Engineer: The target is a DUF2093 domain-containing protein from Hyphomicrobiales: MNRFESPRSSEAVLRYLDGDYEIVKHGSFVSCAVTGAPIPLDELKYWSVARQEPYASGLISFERELEMNPELRSRKKA

The starting antibody Fv, numbered sequentially along each chain, is: VH: QVQLQQPGAELVKPGASVKLSCKASGYFFLSGYINWVKQRPGQGLEWIGNIYILDGETNYNERFKSKATLTVDTSSSTAYMQLSSLTSDDSAVYYCARSYEGSFAFDYWGQGTLVTVSA VL: EIVMTQAAPSVPVTPGESVSISCRSSKSLLDSFGQNYLYWFLQRPGQSPQLLIYRASNRHSGVPDRFSGSGSGTAFTLRISRVEAEDVGVYYCLQFLEKPYTFGAGTKLELK

Here is the predicted structure of the unmutated complex.
């Protein structure tokens, strides 16, 4: 698919599920909840169902989990 | 709650160096950048550079490359900017502000450090 | 480097009026996803800058809806409807598309 021929990309709205998602509003990307980076839908791999949040990478997903679960942060000191 | 804490003021002599600090709290510091911004009294804002906290990689505005050195101490969640060979032109407020690799940027700023260069 | 121009150094206003502040860039601020990397800040006297608008038209959390951003490419506008006393200060635009990131010179909003 040639994304350079889409001069007006639009942001999708998704409902995130375990292992999948539903399209609520059609678009070509979502924005990472932590960084605001655009994530093309065909590259979207990481999200939280509980928080309804997409993430740009596994690292960002992991760091978001540490932020939301303080017990895990104490293990990081080792 | 996200905070960037900076000391309020530094009084220094011409020719000396000063190391300004920016201590981050309330968010996961490692995945972001700290930006440094200069504002001379009554003047506008100039971007000095930034540093990626996880690996210490720096980006400088060419105008400040010989003046500023950015470092980070990840264990204390503190970013630093050293200003060298101070002159009166360096008298200004210096802000730190966070950003990410993405569109979320400059949403939280430190209170600024007033650097006064005076004999 | 991208030059950001705010042509008006100051704008006088009566409380309750609506005003517009302009910002132009020397290069398009659109990224490959069609998002404009243009940001608006307010700096009140004696305070740090605070983010008002990100990506040209999105209000930052907690910013009143009387602030709105518009424009695309190289020309951008911040509109403040029904100006209040706490809106006094200097408004800056910033491009965050490419390094070095650059600010406009600022537009001071003053009460008459």
């Amino acid at each position: 698919m040639n994304r350079f021929e889409s001069p007006r990309s639009s942001e999708a709205v998704l409902r995130y599920l375990d292992g999948d998602y539903e399209i609520v509003k059609h678009g070509s990307f979502v924005s990472c909840a932590v960084t605001g980076a655009p994530i093309p839908l065909d590259e979207l791999k990481y999200w939280s169902v509980a928080r309804q949040e997409p993430y740009a990478s596994g690292l960002i997903s992991f760091e978001r989990e540490l932020e939301m679960n303080p017990e895990l942060r104490s293990r990081k000191k080792a | 709650q996200v905070q960037l804490q900076q000391p309020g003021a530094e009084l220094v002599k011409p020719g000396a160096s000063v190391k300004l600090s920016c201590k981050a709290s309330g968010y996961f510091f490692l995945s972001g950048y700290i930006n440094w911004v200069k504002q001379r009294p009554g003047q506008g804002l100039e971007w000095i550079g930034n540093i990626y906290i996880l690996d210490g990689e720096t980006n400088y505005n060419e105008r400040f490359k010989s003046k500023a050195t950015l470092t980070v101490d990840t264990s204390s969640s503190t970013a630093y900017m050293q200003l060298s060979s101070l002159t009166s032109d360096d008298s200004a407020v210096y802000y730190c502000a966070r950003s990410y690799e993405g569109s979320f940027a400059f949403d939280y700023w430190g209170q600024g450090t007033l650097v006064t260069v005076s004999a | 480097e991208i030059v950001m121009t705010q042509a008006a150094p100051s704008v006088p206003v009566t409380p309750g009026e609506s005003v517009s502040i302009s910002c132009r860039s020397s290069k398009s601020l659109l990224d490959s996803f069609g998002q404009n990397y243009l940001y608006w800040f307010l700096q009140r006297p004696g305070q740090s800058p605070q983010l008002l608008i990100y990506r040209a038209s999105n209000r930052h959390s907690g910013v009143p809806d009387r602030f709105s951003g518009s424009g695309s490419g190289t020309a951008f506008t911040l509109r403040i409807s029904r100006v209040e006393a706490e809106d006094v200060g200097v408004y800056y635009c910033l491009q965050f598309l490419e390094k070095p990131y650059t600010f406009g010179a600022g537009t001071k909003l003053e009460l008459k």

Analyst: All structures here are modeled, and the binding outcomes are predicted from them rather than measured.

Engineer: What happens with VH Tyr100Phe and VL Gln35Arg together?

Analyst: Predicted affinity rises, and this candidate becomes the template. In CDR-L1, Gln35 only rests against target Phe29, whereas the longer Arg also reaches Pro38 and hydrogen-bonds to Ser31 and the Gly36 backbone. In CDR-H3, Phe100 keeps the tyrosine's contact with target Thr35 but not Val34. The new bonds may explain the gain, though neither swap is tested alone.

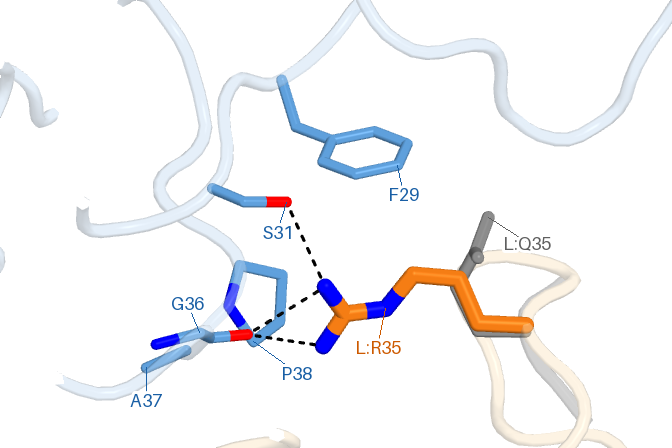
VL Gln35Arg by target Phe29, Ser31, Gly36 and Pro38, with the old side chain gray, the new one orange and target residues blue. Here and below, any dashes link polar atoms that lie close in one sampled model; the text follows the consensus of the predictions, so the two can differ.

Engineer: What about VL Phe33His?

Analyst: It is predicted to be very harmful. This CDR-L1 phenylalanine lies against target Ser9, Phe29, Pro38 and Pro40, and with histidine no reliable binding arrangement emerges. A smaller, more polar ring probably suits that largely hydrophobic patch poorly.

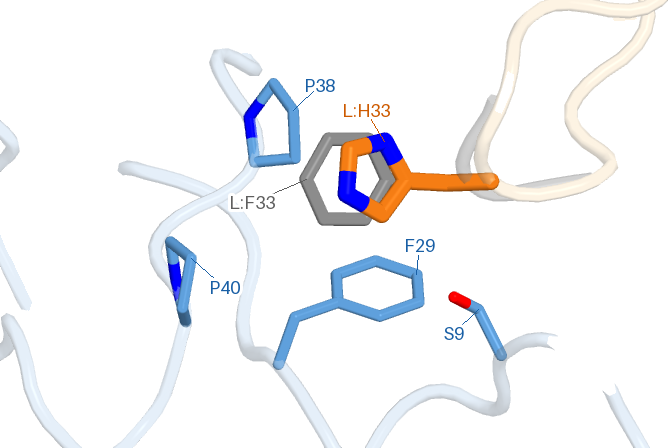
VL Phe33His laid onto the template's pose, near target Ser9, Phe29, Pro38 and Pro40.

Engineer: And VH Phe104Pro with VL Arg35Tyr?

Analyst: Predicted affinity falls sharply, and the binder's placement becomes uncertain. Phe104 in CDR-H3 covers target Val34, Thr35 and Gly36 and forms a backbone hydrogen bond with Thr35. Proline lacks both the aromatic ring and the amide hydrogen, while tyrosine is unlikely to reproduce Arg35's bonds. Either could be responsible.

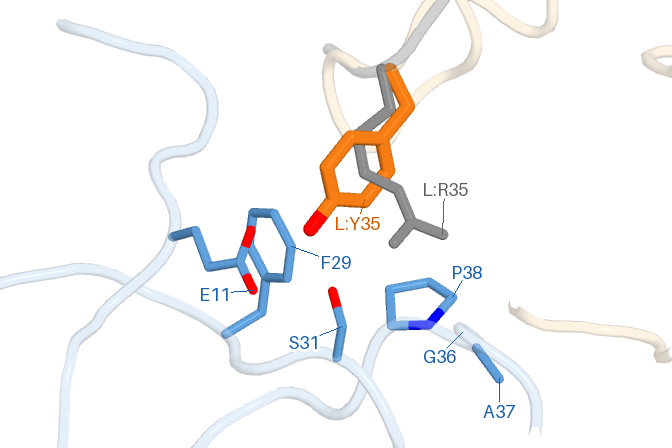
VL Arg35Tyr laid onto the template's pose, near target Phe29, Ser31, Gly36 and Pro38.

Engineer: Suppose those positions take VH Phe104Asn and VL Arg35Leu.

Analyst: The pair is expected to reduce affinity greatly, again without a dependable model of the complex. Asparagine offers little nonpolar surface to target Val34 and Thr35, and leucine's side chain cannot hydrogen-bond to Ser31 or Gly36. This candidate cannot separate the effects.

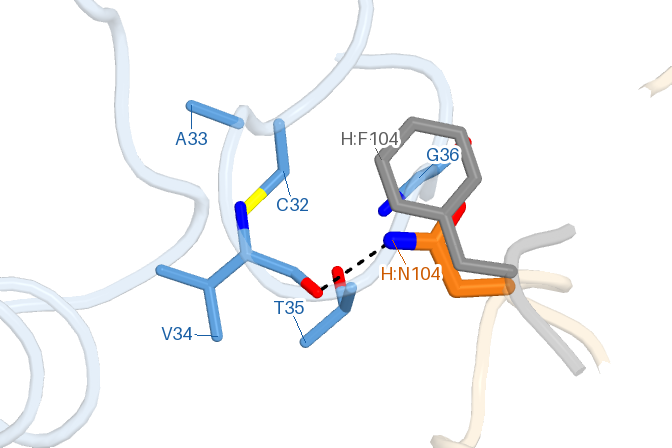
VH Phe104Asn beside the target stretch from Cys32 to Gly36.

Engineer: How does VH Phe104Leu do alone?

Analyst: It is predicted to impair binding severely. Leucine retains the backbone bond to target Thr35 and still meets Thr35 and Gly36, but loses Val34. Hydrophobicity alone seems insufficient, and the ring's breadth probably matters.

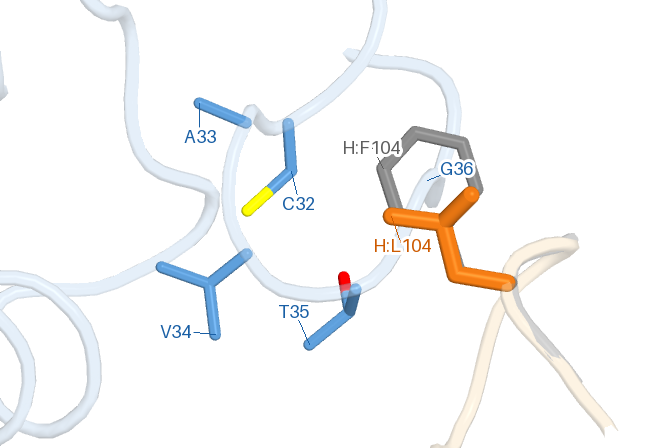
VH Phe104Leu with target Val34, Thr35 and Gly36.

Engineer: What comes of VH Leu30Arg and Gly32Ser in CDR-H1?

Analyst: Together they are predicted to be helpful, and both enter the template. Leu30 only grazes Glu63 on the target helix, while Arg30 hydrogen-bonds to it through the binder's backbone. Position 32 has no lasting contact either way.

Nearby, VH Phe29 gains target Val34 and Glu63, and VH Phe28 shifts from Glu63 to Glu67, although VH Ser103 loses a backbone bond with Gly36. The gain may come from the loop settling differently.

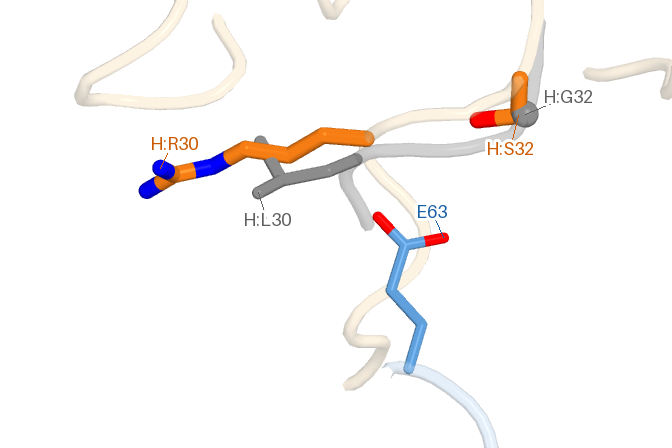
VH Leu30Arg and Gly32Ser with target Glu63.

Engineer: What does VL Arg55Tyr do?

Analyst: Predicted affinity drops steeply. Both residues at this CDR-L2 position merely brush target Gly36, and elsewhere VH Ser31 loses touch with target Ile60. Those small changes don't explain so large a fall.

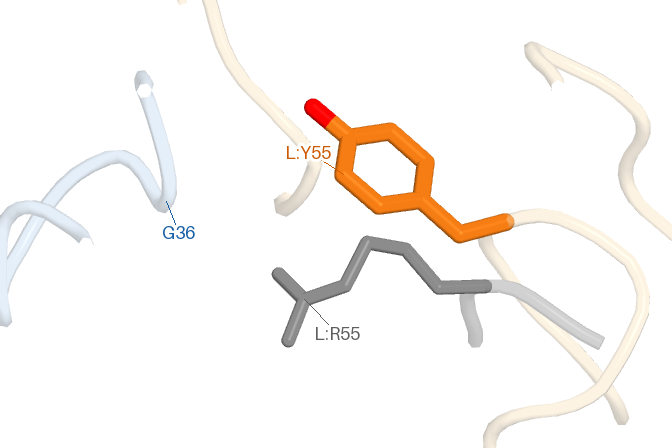
VL Arg55Tyr near target Gly36.

Engineer: How about VH Ser31Leu with VH Leu54Phe?

Analyst: That is predicted to be harmful. Ser31 hydrogen-bonds to target Glu63 through side chain and backbone, whereas leucine just leans against Ile60 and Glu63. VH Phe29 also loses target Val34, Arg64 and Glu67. Phe54 in CDR-H2 makes fuller contact with target Leu59, and VH Arg30 gains a salt bridge to Glu63, but the additions apparently don't compensate. Neither swap can be blamed alone.

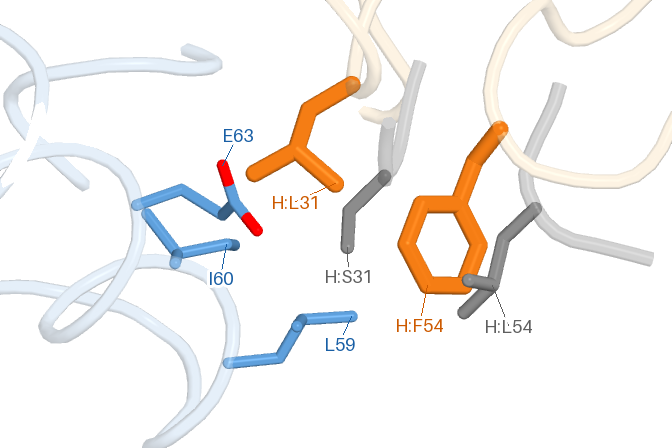
VH Ser31Leu and Leu54Phe with target Leu59, Ile60 and Glu63.

Engineer: Does reversing a charge with VH Glu101Lys matter?

Analyst: It is predicted to be harmless, with no gain, so the template stands. Either residue at this CDR-H3 position only skims target Thr35 and Ala37, which probably leaves the charge without a partner.

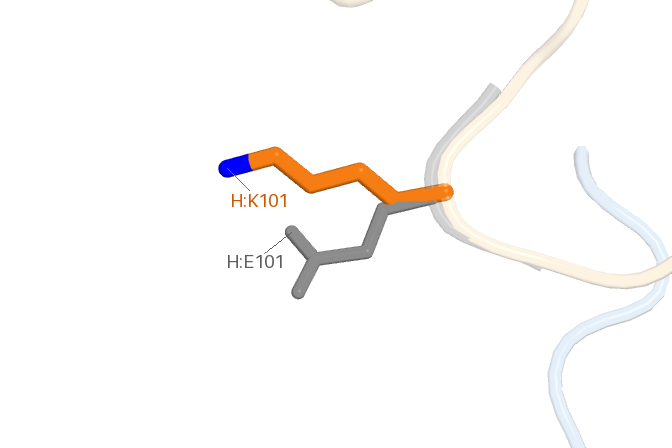
VH Glu101Lys, with no target residue close enough to draw.

Engineer: And VL Arg55Gln?

Analyst: Predicted affinity holds about level, and the template keeps Arg. Glutamine gives up the faint contact with target Gly36, so the positive charge appears dispensable. Tyrosine's trouble may lie in its rigid bulk.

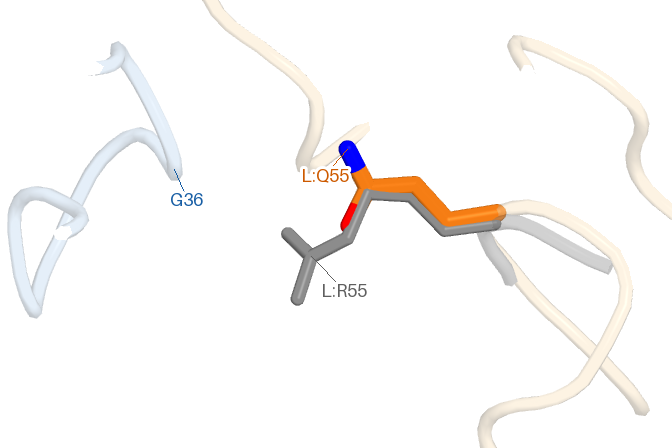
VL Arg55Gln near target Gly36.

Engineer: What about VL Phe33Tyr?

Analyst: It is expected to leave affinity much the same, so Phe stays. Tyrosine covers target Phe29, Pro38 and Pro40 just as phenylalanine does. Given the histidine result, the patch seems to favor a six-membered aromatic ring, with room for a hydroxyl.

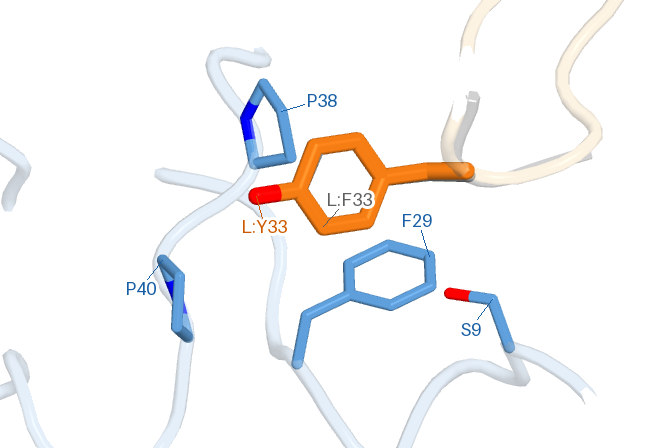
VL Phe33Tyr with target Ser9, Phe29, Pro38 and Pro40.

Engineer: What if VH Phe104Arg comes with VL Phe33Leu?

Analyst: They are predicted to impair binding badly. Arg104 keeps its contact and backbone bond with target Thr35 and adds a hydrogen bond to the Val34 backbone, but no longer lies over Val34 and Gly36. Leu33 misses target Pro40, and VL Arg35 loses its bond to target Ser31. Removing both rings plausibly costs more than the new bond returns.

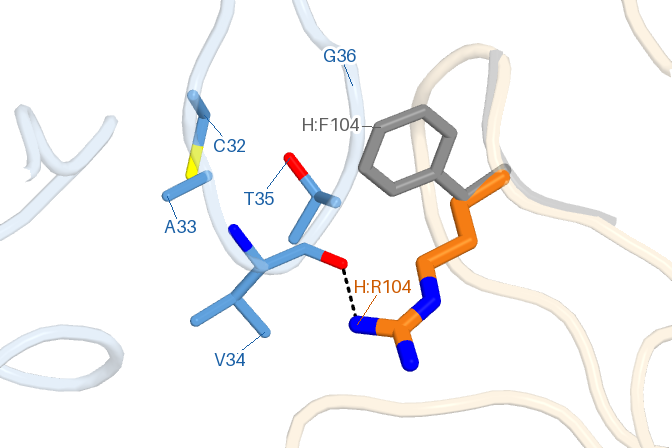
VH Phe104Arg alongside target Val34, Thr35 and Gly36.

Engineer: How does VH Phe29Tyr fare?

Analyst: This swap is expected to enhance affinity, and it joins the template. The CDR-H1 ring still sits against target Val34, Glu63, Arg64 and Glu67, and now hydrogen-bonds to Glu67, a natural partner for a hydroxyl. VH Tyr27 also gains contact with target Leu66 and a bond to Glu63, while VH Phe28 leaves Leu66, Glu67 and Arg73. That rearrangement may contribute too.

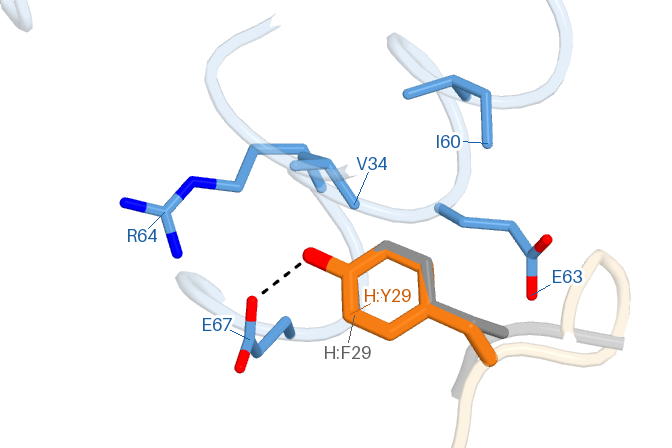
VH Phe29Tyr among target Val34, Glu63, Arg64 and Glu67.

Engineer: And VH Ser103Thr with VL Arg35Leu?

Analyst: The pair is predicted to be harmless but no better, and isn't kept. Thr103 in CDR-H3 preserves serine's bonds to the target backbone at Thr35 and Gly36 and fits more closely against Gly36. Leu35 retains target Phe29 and Pro38 but loses arginine's hydrogen bonds, while VL Arg55 picks up target Ser31. These gains may offset the loss. The result also points toward Phe104Asn as the main problem in the earlier Leu35 candidate.

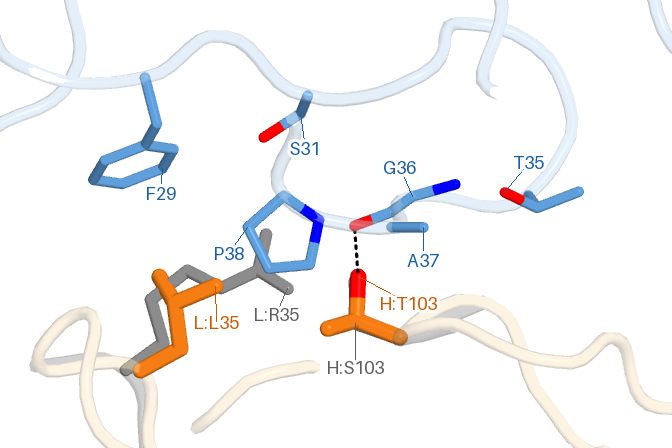
VL Arg35Leu and VH Ser103Thr with target Phe29, Ser31, Thr35, Gly36 and Pro38.

Engineer: What follows from VH Tyr29Ser and VH Phe100Tyr?

Analyst: Predicted affinity falls a long way. Ser29 hydrogen-bonds to target Glu63 but gives up the ring's contacts with Val34, Arg64 and Glu67, and VH Arg30 loses its bond to Glu63. Tyr100 touches target Val34 and Thr35, as Phe100 does in this template. The missing ring at 29 is the likelier cause, though it isn't isolated.

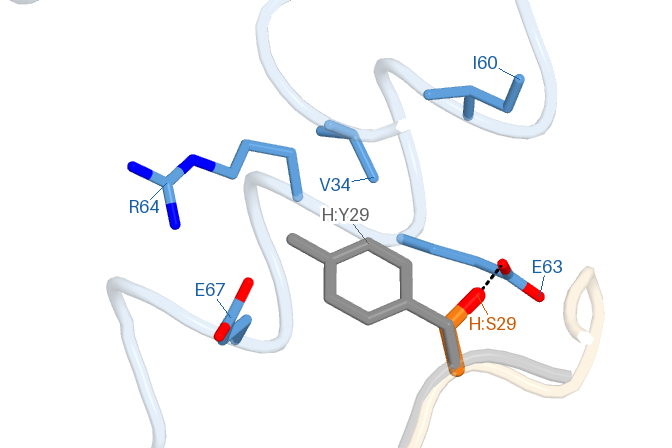
VH Tyr29Ser with target Val34, Glu63, Arg64 and Glu67.

Engineer: What about VL Ser32Asp?

Analyst: Predicted binding hardly moves, and Ser stays. Both residues sit at the fringe of the interface in CDR-L1, scarcely reaching target Ser9, so the added charge probably has little to act on.

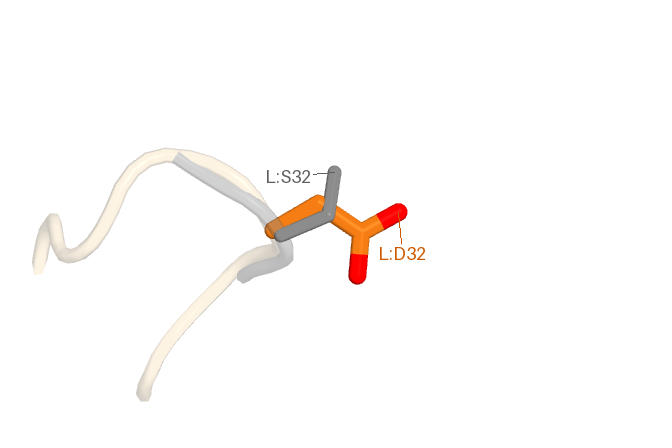
VL Ser32Asp, with no target residue near enough to show.

Engineer: And VH Ser31Asn with VH Phe100Tyr?

Analyst: This candidate is predicted to be very harmful. Asn31 keeps the backbone bond to target Glu63 but loses serine's side-chain bond and its contact with Leu59. Tyr100 again meets target Val34 and Thr35. As with Leu31, a larger residue seems to spoil the fit at Glu63, but Tyr100 appears in this and another steep fall, so it may share the blame.

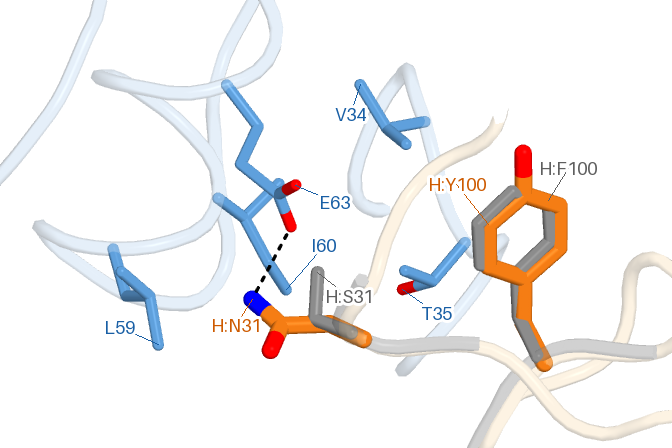
VH Ser31Asn and Phe100Tyr with target Val34, Thr35, Leu59 and Glu63.

Engineer: Which design is best overall?

Analyst: The template carrying VH Phe29Tyr, Leu30Arg, Gly32Ser and Tyr100Phe with VL Gln35Arg. It is predicted to bind far better than the start, with a confidently modeled interface.

Its sequence is: VH: QVQLQQPGAELVKPGASVKLSCKASGYFYRSSYINWVKQRPGQGLEWIGNIYILDGETNYNERFKSKATLTVDTSSSTAYMQLSSLTSDDSAVYYCARSFEGSFAFDYWGQGTLVTVSA VL: EIVMTQAAPSVPVTPGESVSISCRSSKSLLDSFGRNYLYWFLQRPGQSPQLLIYRASNRHSGVPDRFSGSGSGTAFTLRISRVEAEDVGVYYCLQFLEKPYTFGAGTKLELK

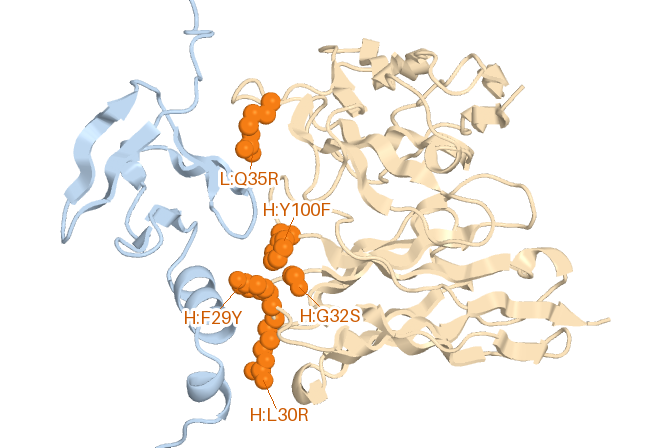
The whole final complex, with the target pale blue, the binder pale orange and side chains that differ from the start as orange spheres.

Engineer: So what does this target want from a binder?

Analyst: The predictions favor aromatic rings supported by well-placed hydrogen bonds. Against the target's helical face around Glu63 and Glu67, they favor tyrosine at VH 29 and a small serine at VH 31, alongside Tyr27 and the Arg30 and Ser32 pair.

Target Val34 to Gly36 is best served by phenylalanine at VH 104, probably also at VH 100, and by backbone bonding from VH 103 and 104. The patch of target Phe29, Pro38 and Pro40 suits phenylalanine or tyrosine at VL 33. Beside it, arginine at VL 35 supplies hydrogen bonds, though leucine is tolerated together with VH Thr103.

The predictions argue against leucine at VH 104, histidine at VL 33 and tyrosine at VL 55, and less certainly against shrinking VH 29 or enlarging VH 31. Charge changes at the fringe, at VH 101 or VL 32, offer no expected gain.